# Substitutions in a minibinder against Pyricularia phosphatidylethanolamine-binding protein

The target is phosphatidylethanolamine-binding protein from Pyricularia.

Target sequence: MWSPRLFALTILCSSAAAQTPDGFNPSASAQLRVVYGSKAVDPPGTSFTKAETASMPVFGSNDNLSGTYLFVMIDLDVQRAGGNRQNLLHAMIRDVKPSGKTSAEGFQVLSSTATGPTAYLGPSPPAGQPAHRYTFLLFEQPANFAVPAGQRQVLNSRVGFDMNTFAQQAGLAAPLYGNFLNVTG

Starting binder sequence: MTPAEQLERLWEQAAARMRRKAKRQGLTDAQIEAVRAMGREQADAAMPRNIRAYLRGEIPPRERRRVLRSASRHFDSALQIILVTNLPEDDQ

In silico complex, binder last:
């Protein structure tokens, strides 16, 4: 005779895990699929080398997306004078759309012909520090998306980027997908 | 001048801007050379699509200035990332 307790335990074991680092906002619970070469970022927090992440990854979704999206990558762990951490923007790629391809892992590949507003530069954390967390976010792109005037400097300098402030000023909703990886120097 | 020679000139200009900034911040010549080497590796590994198209001769003359500005920013950004993440910062 089938037991309700076994069914309830199965349901609890299927709860979604966080896909972005603990304490990071805006958080996401749906996984952005991210693959460097043949190595996937799965689970969130998987360790990579500088060499493995030197170039833009293949990325996408298990869902069938049809819109236009914004891809963002942030180093959360840049150490500054006085011991403060700051975020460093590694990529912001607009006009991301379905590519028409399915990855070897079976997800819908997204891509863009745009290189900006902030082109991808790979992780380069210093030797001798704990791993840095590199966070990926995918947002639905507003139809009138433009870089807010107050954000132009930080998108160029990359240092001190605040995702929540940018999202508020650019009219972004909550991120649809997230992920992160760890890199040591 | 070939596209590759033009990009190399833009790289040398970015490296010179970095060197002047780094000297004012008190970095040694050894530190500056390390930043230059790591920054070049970074820039080459992540060359944007429009700059690669320029190298292949696929950018019309009317778009050349925009792509070359983008290349200068790319080189400056690669050097900036190394400076911020790999060397002590004095932001006082």
């Amino acid at each position: 005779m089938w037991s309700p307790r076994l069914f309830a335990l199965t349901i609890l074991c299927s709860s979604a895990a966080a896909q972005t680092p603990d304490g990071f906002n805006p958080s996401a619970s749906a996984q952005l699929r991210v693959v460097y070469g043949s190595k996937a970022v799965d689970p969130p927090g998987t360790s990579f080398t500088k060499a493995e992440t030197a170039s833009m990854p293949v990325f996408g979704s298990n869902d069938n997306l049809s819109g236009t999206y914004l891809f963002v990558m942030i180093d959360l762990d840049v150490q500054r004078a006085g011991g403060n951490r700051q975020n460093l923007l590694h990529a912001m790629i607009r006009d991301v759309k379905p590519s028409g391809k399915t990855s070897a892992e079976g997800f819908q590949v997204l891509s863009s012909t745009a290189t900006g507003p902030t082109a991808y530069l790979g992780p380069s954390p210093p030797a001798g520090q704990p791993a840095h967390r590199y966070t990926f976010l995918l947002f639905e792109q507003p139809a009138n998306f433009a870089v807010p005037a107050g954000q132009r400097q930080v998108l160029n300098s990359r240092v001190g980027f605040d995702m929540n402030t940018f999202a508020q000023q650019a009219g972004l909703a909550a991120p649809l997908y997230g992920n992160f990886l760890n890199v040591t120097g | 001048m070939t596209p590759a020679e033009q990009l190399e000139r833009l790289w040398e200009q970015a490296a010179a801007r970095m060197r002047r900034k780094a000297k004012r911040q008190g970095l040694t010549d050894a530190q500056i050379e390390a930043v230059r080497a790591m920054g070049r590796e970074q820039a080459d590994a992540a060359m944007p699509r429009n700059i690669r198209a320029y190298l292949r001769g696929e950018i019309p003359p009317r778009e050349r200035r925009r792509v070359l500005r983008s290349a200068s920013r790319h080189f400056d950004s690669a050097l900036q990332i190394i400076l911020v993440t790999n060397l002590p910062e004095d932001d006082q």

Every structure and binding outcome here is a computed prediction, not a measurement.

## Step 1: p.Ala46Leu

Q: Binder Ala46, in helix 2, rests against target Tyr120 and Leu121. How does leucine compare?

A: Predicted affinity is far lower, so the parent sequence (the best design so far) stays unchanged. No reliable binding pose emerges, suggesting that the space fits a methyl group but not leucine.

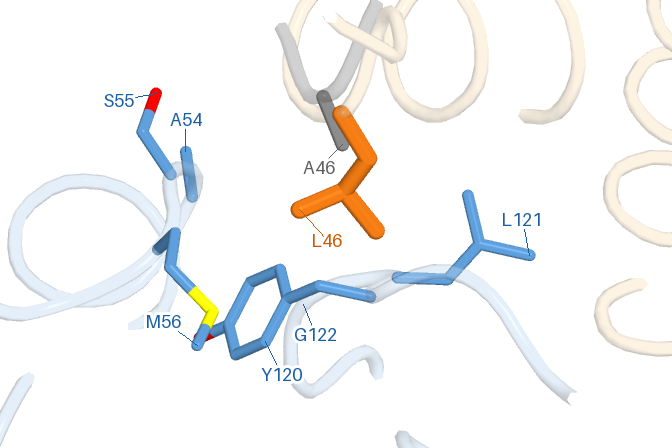
Binder p.Ala46Leu overlaid on the parent pose near target Tyr120 and Leu121, with the old side chain gray, the new one orange and target residues blue. Dashes in these pictures mark polar contacts in a single prediction; the discussion ignores those that don't recur across predictions.

## Step 2: p.Glu89Asp

Q: Binder loop residue Glu89 grazes target Ala81. What does a shorter acid do?

A: Predicted affinity holds about level, and Glu89 stays. Aspartate sits against Ala81, while binder Glu41 gains a salt bridge to target Lys50 and binder Pro48 loses contact with target Thr115. These shifts may offset one another.

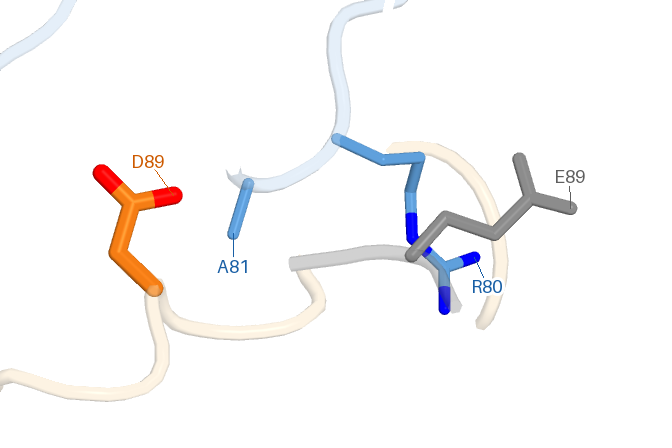
Binder p.Glu89Asp near target Arg80 and Ala81, with the parent overlaid on the new pose.

## Step 3: p.Ile82Val

Q: In helix 4, binder Ile82 lightly touches target Ser124. What happens with valine, one carbon smaller?

A: The variant scores below the parent sequence and is dropped. Valine keeps the same faint touch, so the contacts do not explain the loss.

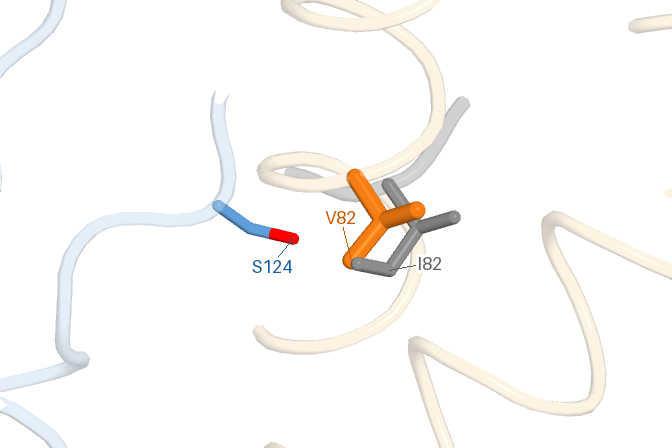
Binder p.Ile82Val beside target Ser124.

## Step 4: p.Ser77Ile

Q: Binder Ser77, in helix 4, brushes target Leu121, Asn156 and Arg158. How does isoleucine fare?

A: Predicted affinity decreases sharply, and serine is retained. The variant cannot be placed with confidence. A branched, nonpolar side chain may crowd this partly polar spot.

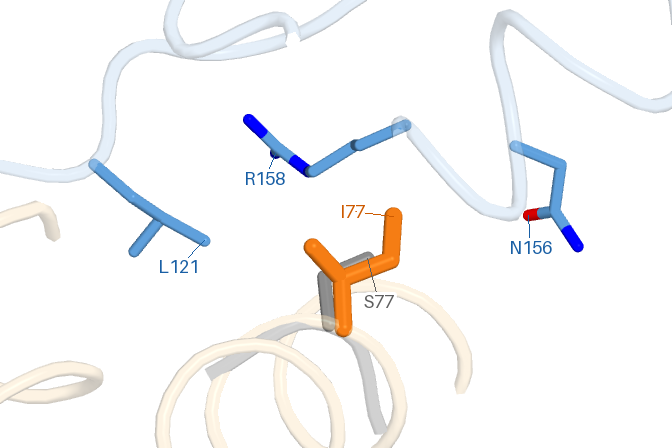
Binder p.Ser77Ile overlaid on the parent pose near target Leu121, Asn156 and Arg158.

## Step 5: p.His74Glu

Q: Binder His74, also in helix 4, just reaches target Leu121. What is the effect of glutamate?

A: The substitution is computed to be strongly unfavorable and is discarded. The binding pose becomes uncertain, plausibly because a ring gives way to a negative charge beside a hydrophobic leucine.

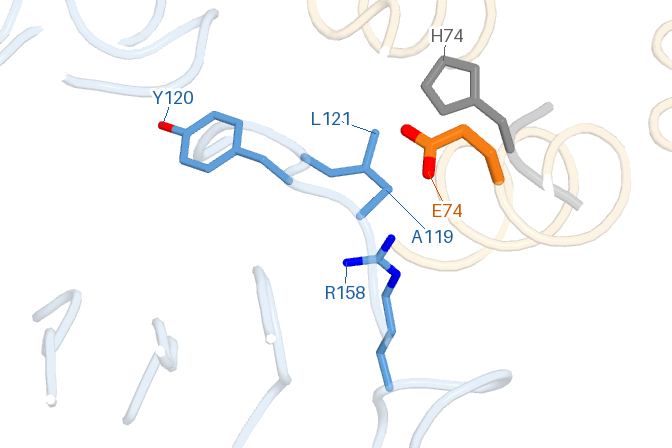
Binder p.His74Glu near target Ala119, Tyr120, Leu121 and Arg158.

## Step 6: p.Ile81Met

Q: From helix 4, binder Ile81 nestles among target Leu88, His90, Leu121 and Arg158. How does methionine compare?

A: Predicted affinity is similar, so isoleucine stays. Methionine loses only Arg158. Meanwhile, binder Ser77 gains a hydrogen bond to that arginine, and binder Thr85 meets target Val78. The site appears to tolerate another hydrophobic side chain of similar size.

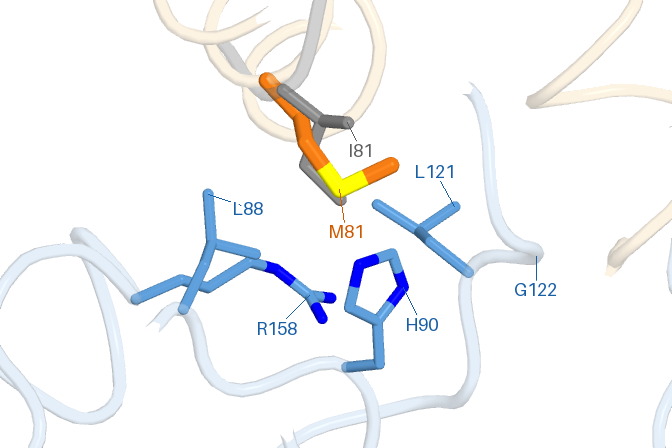
Binder p.Ile81Met among target Leu88, His90, Leu121 and Arg158.

## Step 7: p.Glu89Lys

Q: Binder Glu89 skims target Ala81 from its loop. What follows from reversing its charge?

A: The variant scores about even with the parent sequence and is not adopted. Lysine also skims Ala81, and binder Thr85 gains contact with target Val78. Charge seems to matter little at this peripheral position.

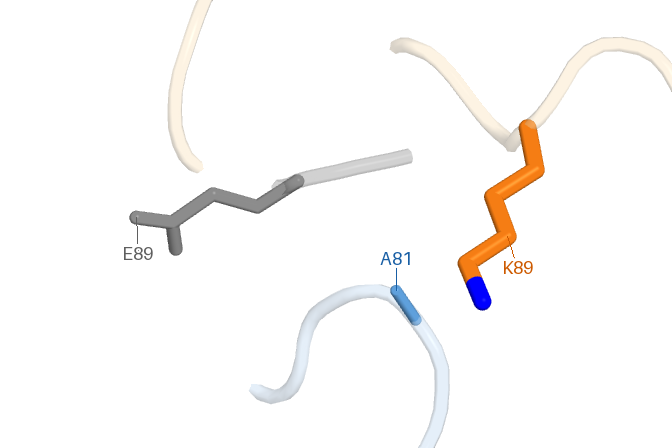
Binder p.Glu89Lys near target Ala81, with the parent overlaid on the new pose.

## Step 8: p.Ser77Phe

Q: Binder Ser77 lies at the edge of target Leu121, Asn156 and Arg158. What does an aromatic ring do here?

A: It scores far below the parent sequence, which is kept. As with isoleucine, no dependable pose is found, supporting the inference that bulky nonpolar groups fit poorly here.

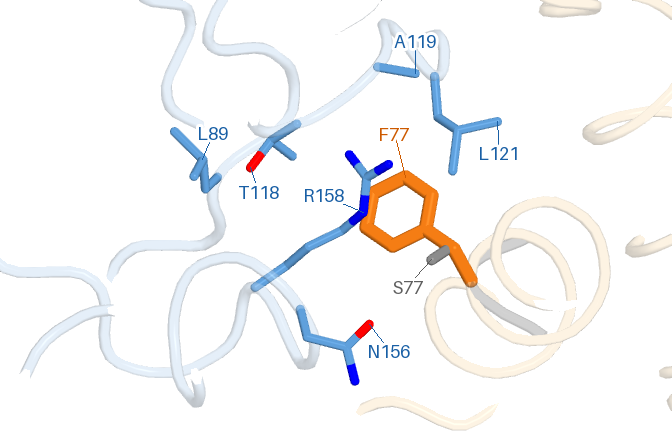
Binder p.Ser77Phe overlaid on the parent pose near target Leu121, Asn156 and Arg158.

## Step 9: p.Arg49His

Q: Binder Arg49, in helix 3, makes glancing contact with target Thr113 and Thr115. How does histidine fare?

A: Predicted affinity increases, and His49 enters the parent sequence. It hydrogen-bonds to the Thr113 backbone and lies against Thr115. A compact polar ring probably settles on this target loop more readily than long, flexible arginine.

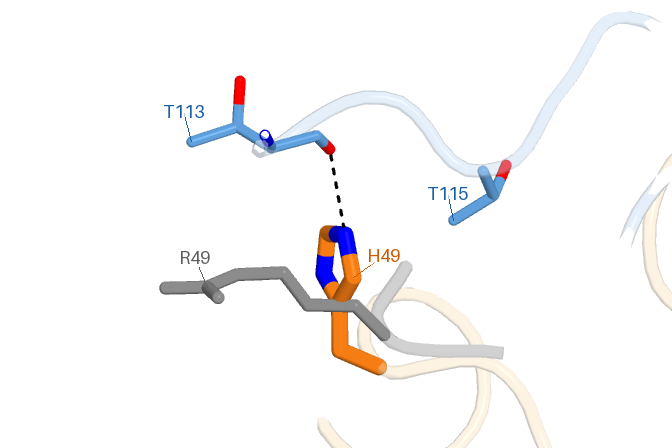
Binder p.Arg49His beside target Thr113 and Thr115.

## Step 10: p.Gln42His

Q: In helix 2, binder Gln42 hydrogen-bonds to the backbone of target Gly122. What happens with histidine here?

A: Predicted affinity is much lower, so glutamine stays. Histidine keeps the bond and presses against Gly122, but binder Ala45 loses target Ala54, and binder His49 loses its hold on target Thr113 and Thr115. Accommodating the ring may shift the binder at the expense of these contacts.

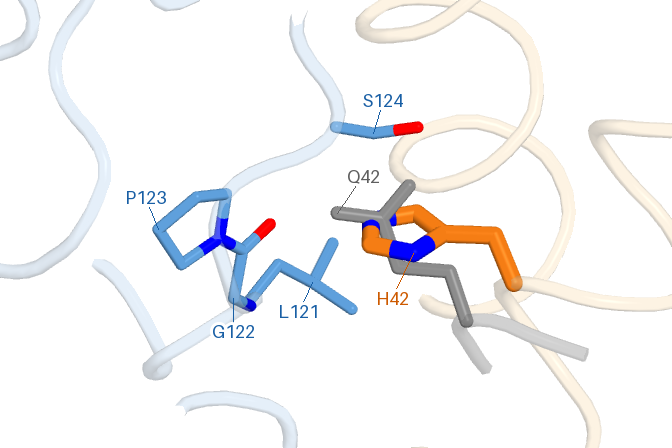
Binder p.Gln42His near target Leu121, Gly122, Pro123 and Ser124.

## Step 11: p.His74Phe

Q: Binder His74 has only marginal contact with target Leu121. What is the effect of phenylalanine?

A: This substitution is computed to be favorable and joins His49 in the parent sequence. Phe74 packs against target Ala119 and Leu121. A nonpolar ring likely suits this hydrophobic patch, consistent with the poor result for glutamate.

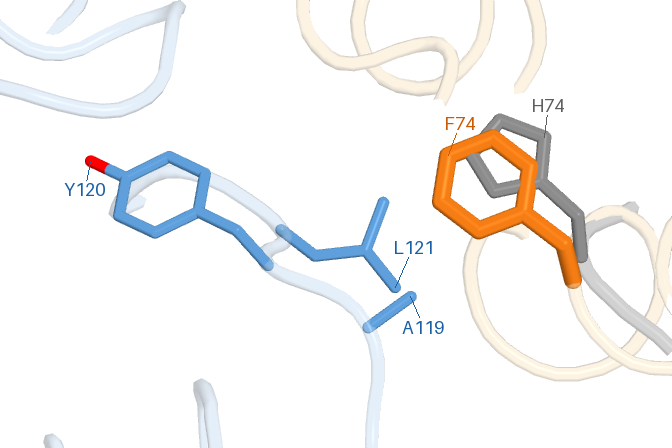
Binder p.His74Phe beside target Ala119, Tyr120 and Leu121.

## Step 12: p.Ile51Met

Q: Binder Ile51, in helix 3, has no consistent contact with the target. How does methionine compare?

A: Predicted affinity hardly moves, and Ile51 remains. Methionine forms no lasting target contact either, which probably explains the indifference.

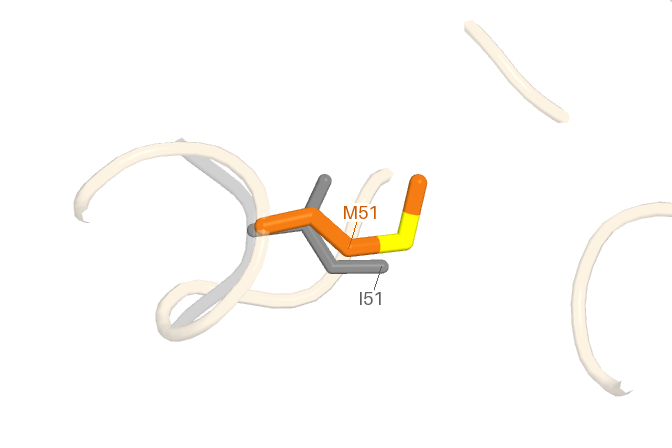
Binder p.Ile51Met, with no target residue near enough to draw.

## Step 13: p.Gln80Asn

Q: Binder Gln80, in helix 4, grazes target Ser157 and Val159. What does a shorter amide do?

A: The variant roughly ties with the parent sequence and is set aside. Both light contacts persist, suggesting that length matters little here. Binder Ser77 gains a hydrogen bond to the backbone of target Asn156, without evident benefit.

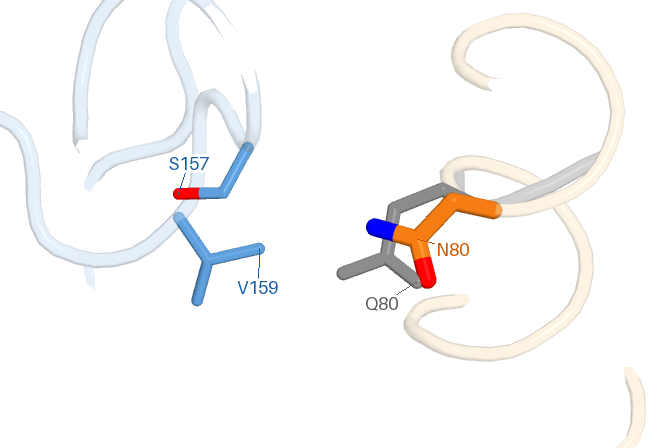
Binder p.Gln80Asn near target Ser157 and Val159.

## Step 14: p.Asn86His

Q: Binder Asn86, in helix 4, hydrogen-bonds to the backbone of target Ser124 and leans on target Pro126. How does histidine fare?

A: Predicted affinity is essentially unchanged, and asparagine stays. Histidine keeps both contacts and adds a hydrogen bond to the Ser124 side chain, but binder Thr85 loses its bond to the Ser124 backbone. The exchange may cancel out.

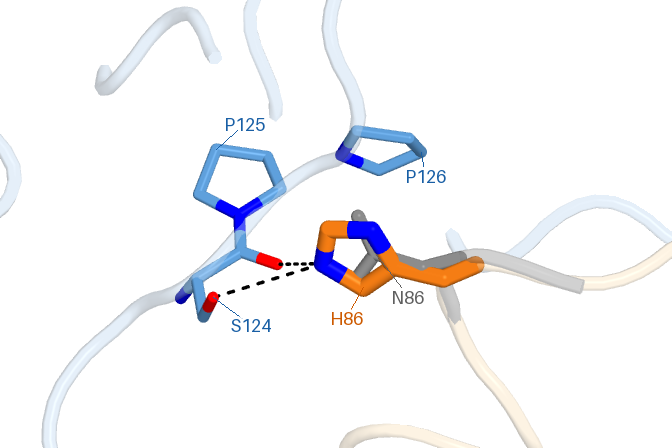
Binder p.Asn86His beside target Ser124, Pro125 and Pro126.

## Step 15: p.Phe74Tyr

Q: Binder Phe74 rests on target Ala119 and Leu121. What follows from adding a hydroxyl?

A: The substitution is computed to be about neutral, so Phe74 remains. Tyrosine keeps both contacts, while binder Ser77 gains hydrogen bonds to target Arg158 and the backbone of target Asn156. The shared ring seems to be what counts.

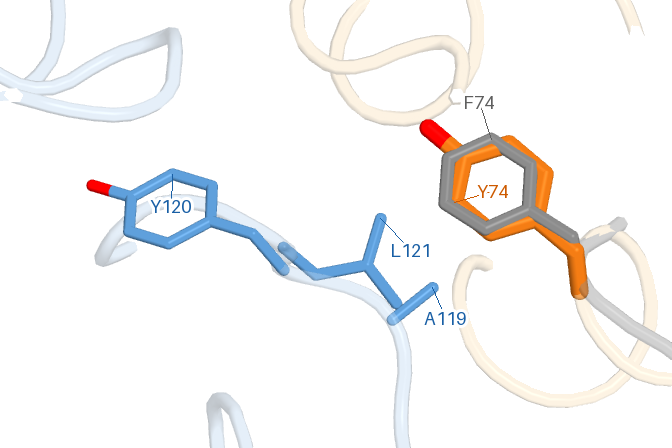
Binder p.Phe74Tyr beside target Ala119, Tyr120 and Leu121.

## Step 16: p.Ala45Gly

Q: Binder Ala45, in helix 2, sits against target Ala54 and hydrogen-bonds through its own backbone to target Ser55. What happens without its methyl group?

A: Predicted affinity stays about the same, and alanine is kept. The Ala54 contact disappears, as does that between binder Ile81 and target Arg158. The backbone bond survives and may matter more than the methyl.

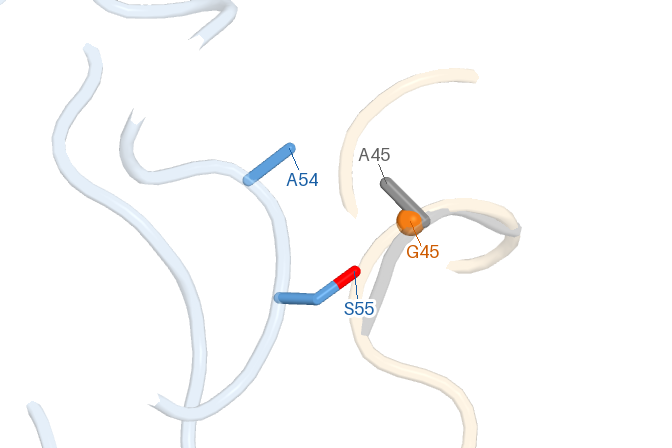
Binder p.Ala45Gly beside target Ala54 and Ser55.

## The resulting design: p.Arg49His and p.His74Phe

The best design carries these two substitutions, scores far above the start and has a confidently predicted interface.

Final binder sequence: MTPAEQLERLWEQAAARMRRKAKRQGLTDAQIEAVRAMGREQADAAMPHNIRAYLRGEIPPRERRRVLRSASRFFDSALQIILVTNLPEDDQ

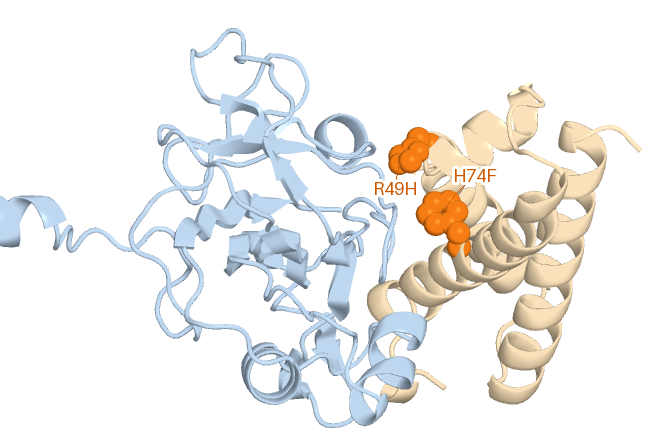
The whole final complex, with the target pale blue, the binder pale orange and the side chains from p.Arg49His and p.His74Phe as orange spheres.

## What this target wants from a binder

The predictions favor nonpolar packing around target Leu121, supplied by binder Ala46 and Ala78, phenylalanine or tyrosine at 74, and isoleucine or methionine at 81. Around that patch, they favor polar side chains that hydrogen-bond to the target's loop backbone: binder Gln42 to Gly122, His49 to Thr113, and Thr85 and Asn86 to Ser124.

They argue against leucine at binder position 46, bulky nonpolar groups in place of Ser77, glutamate at 74, histidine at 42 and valine in place of Ile82. Binder positions 45, 51, 80, 86 and 89 tolerate the substitutions tried, with no clear gain in predicted affinity.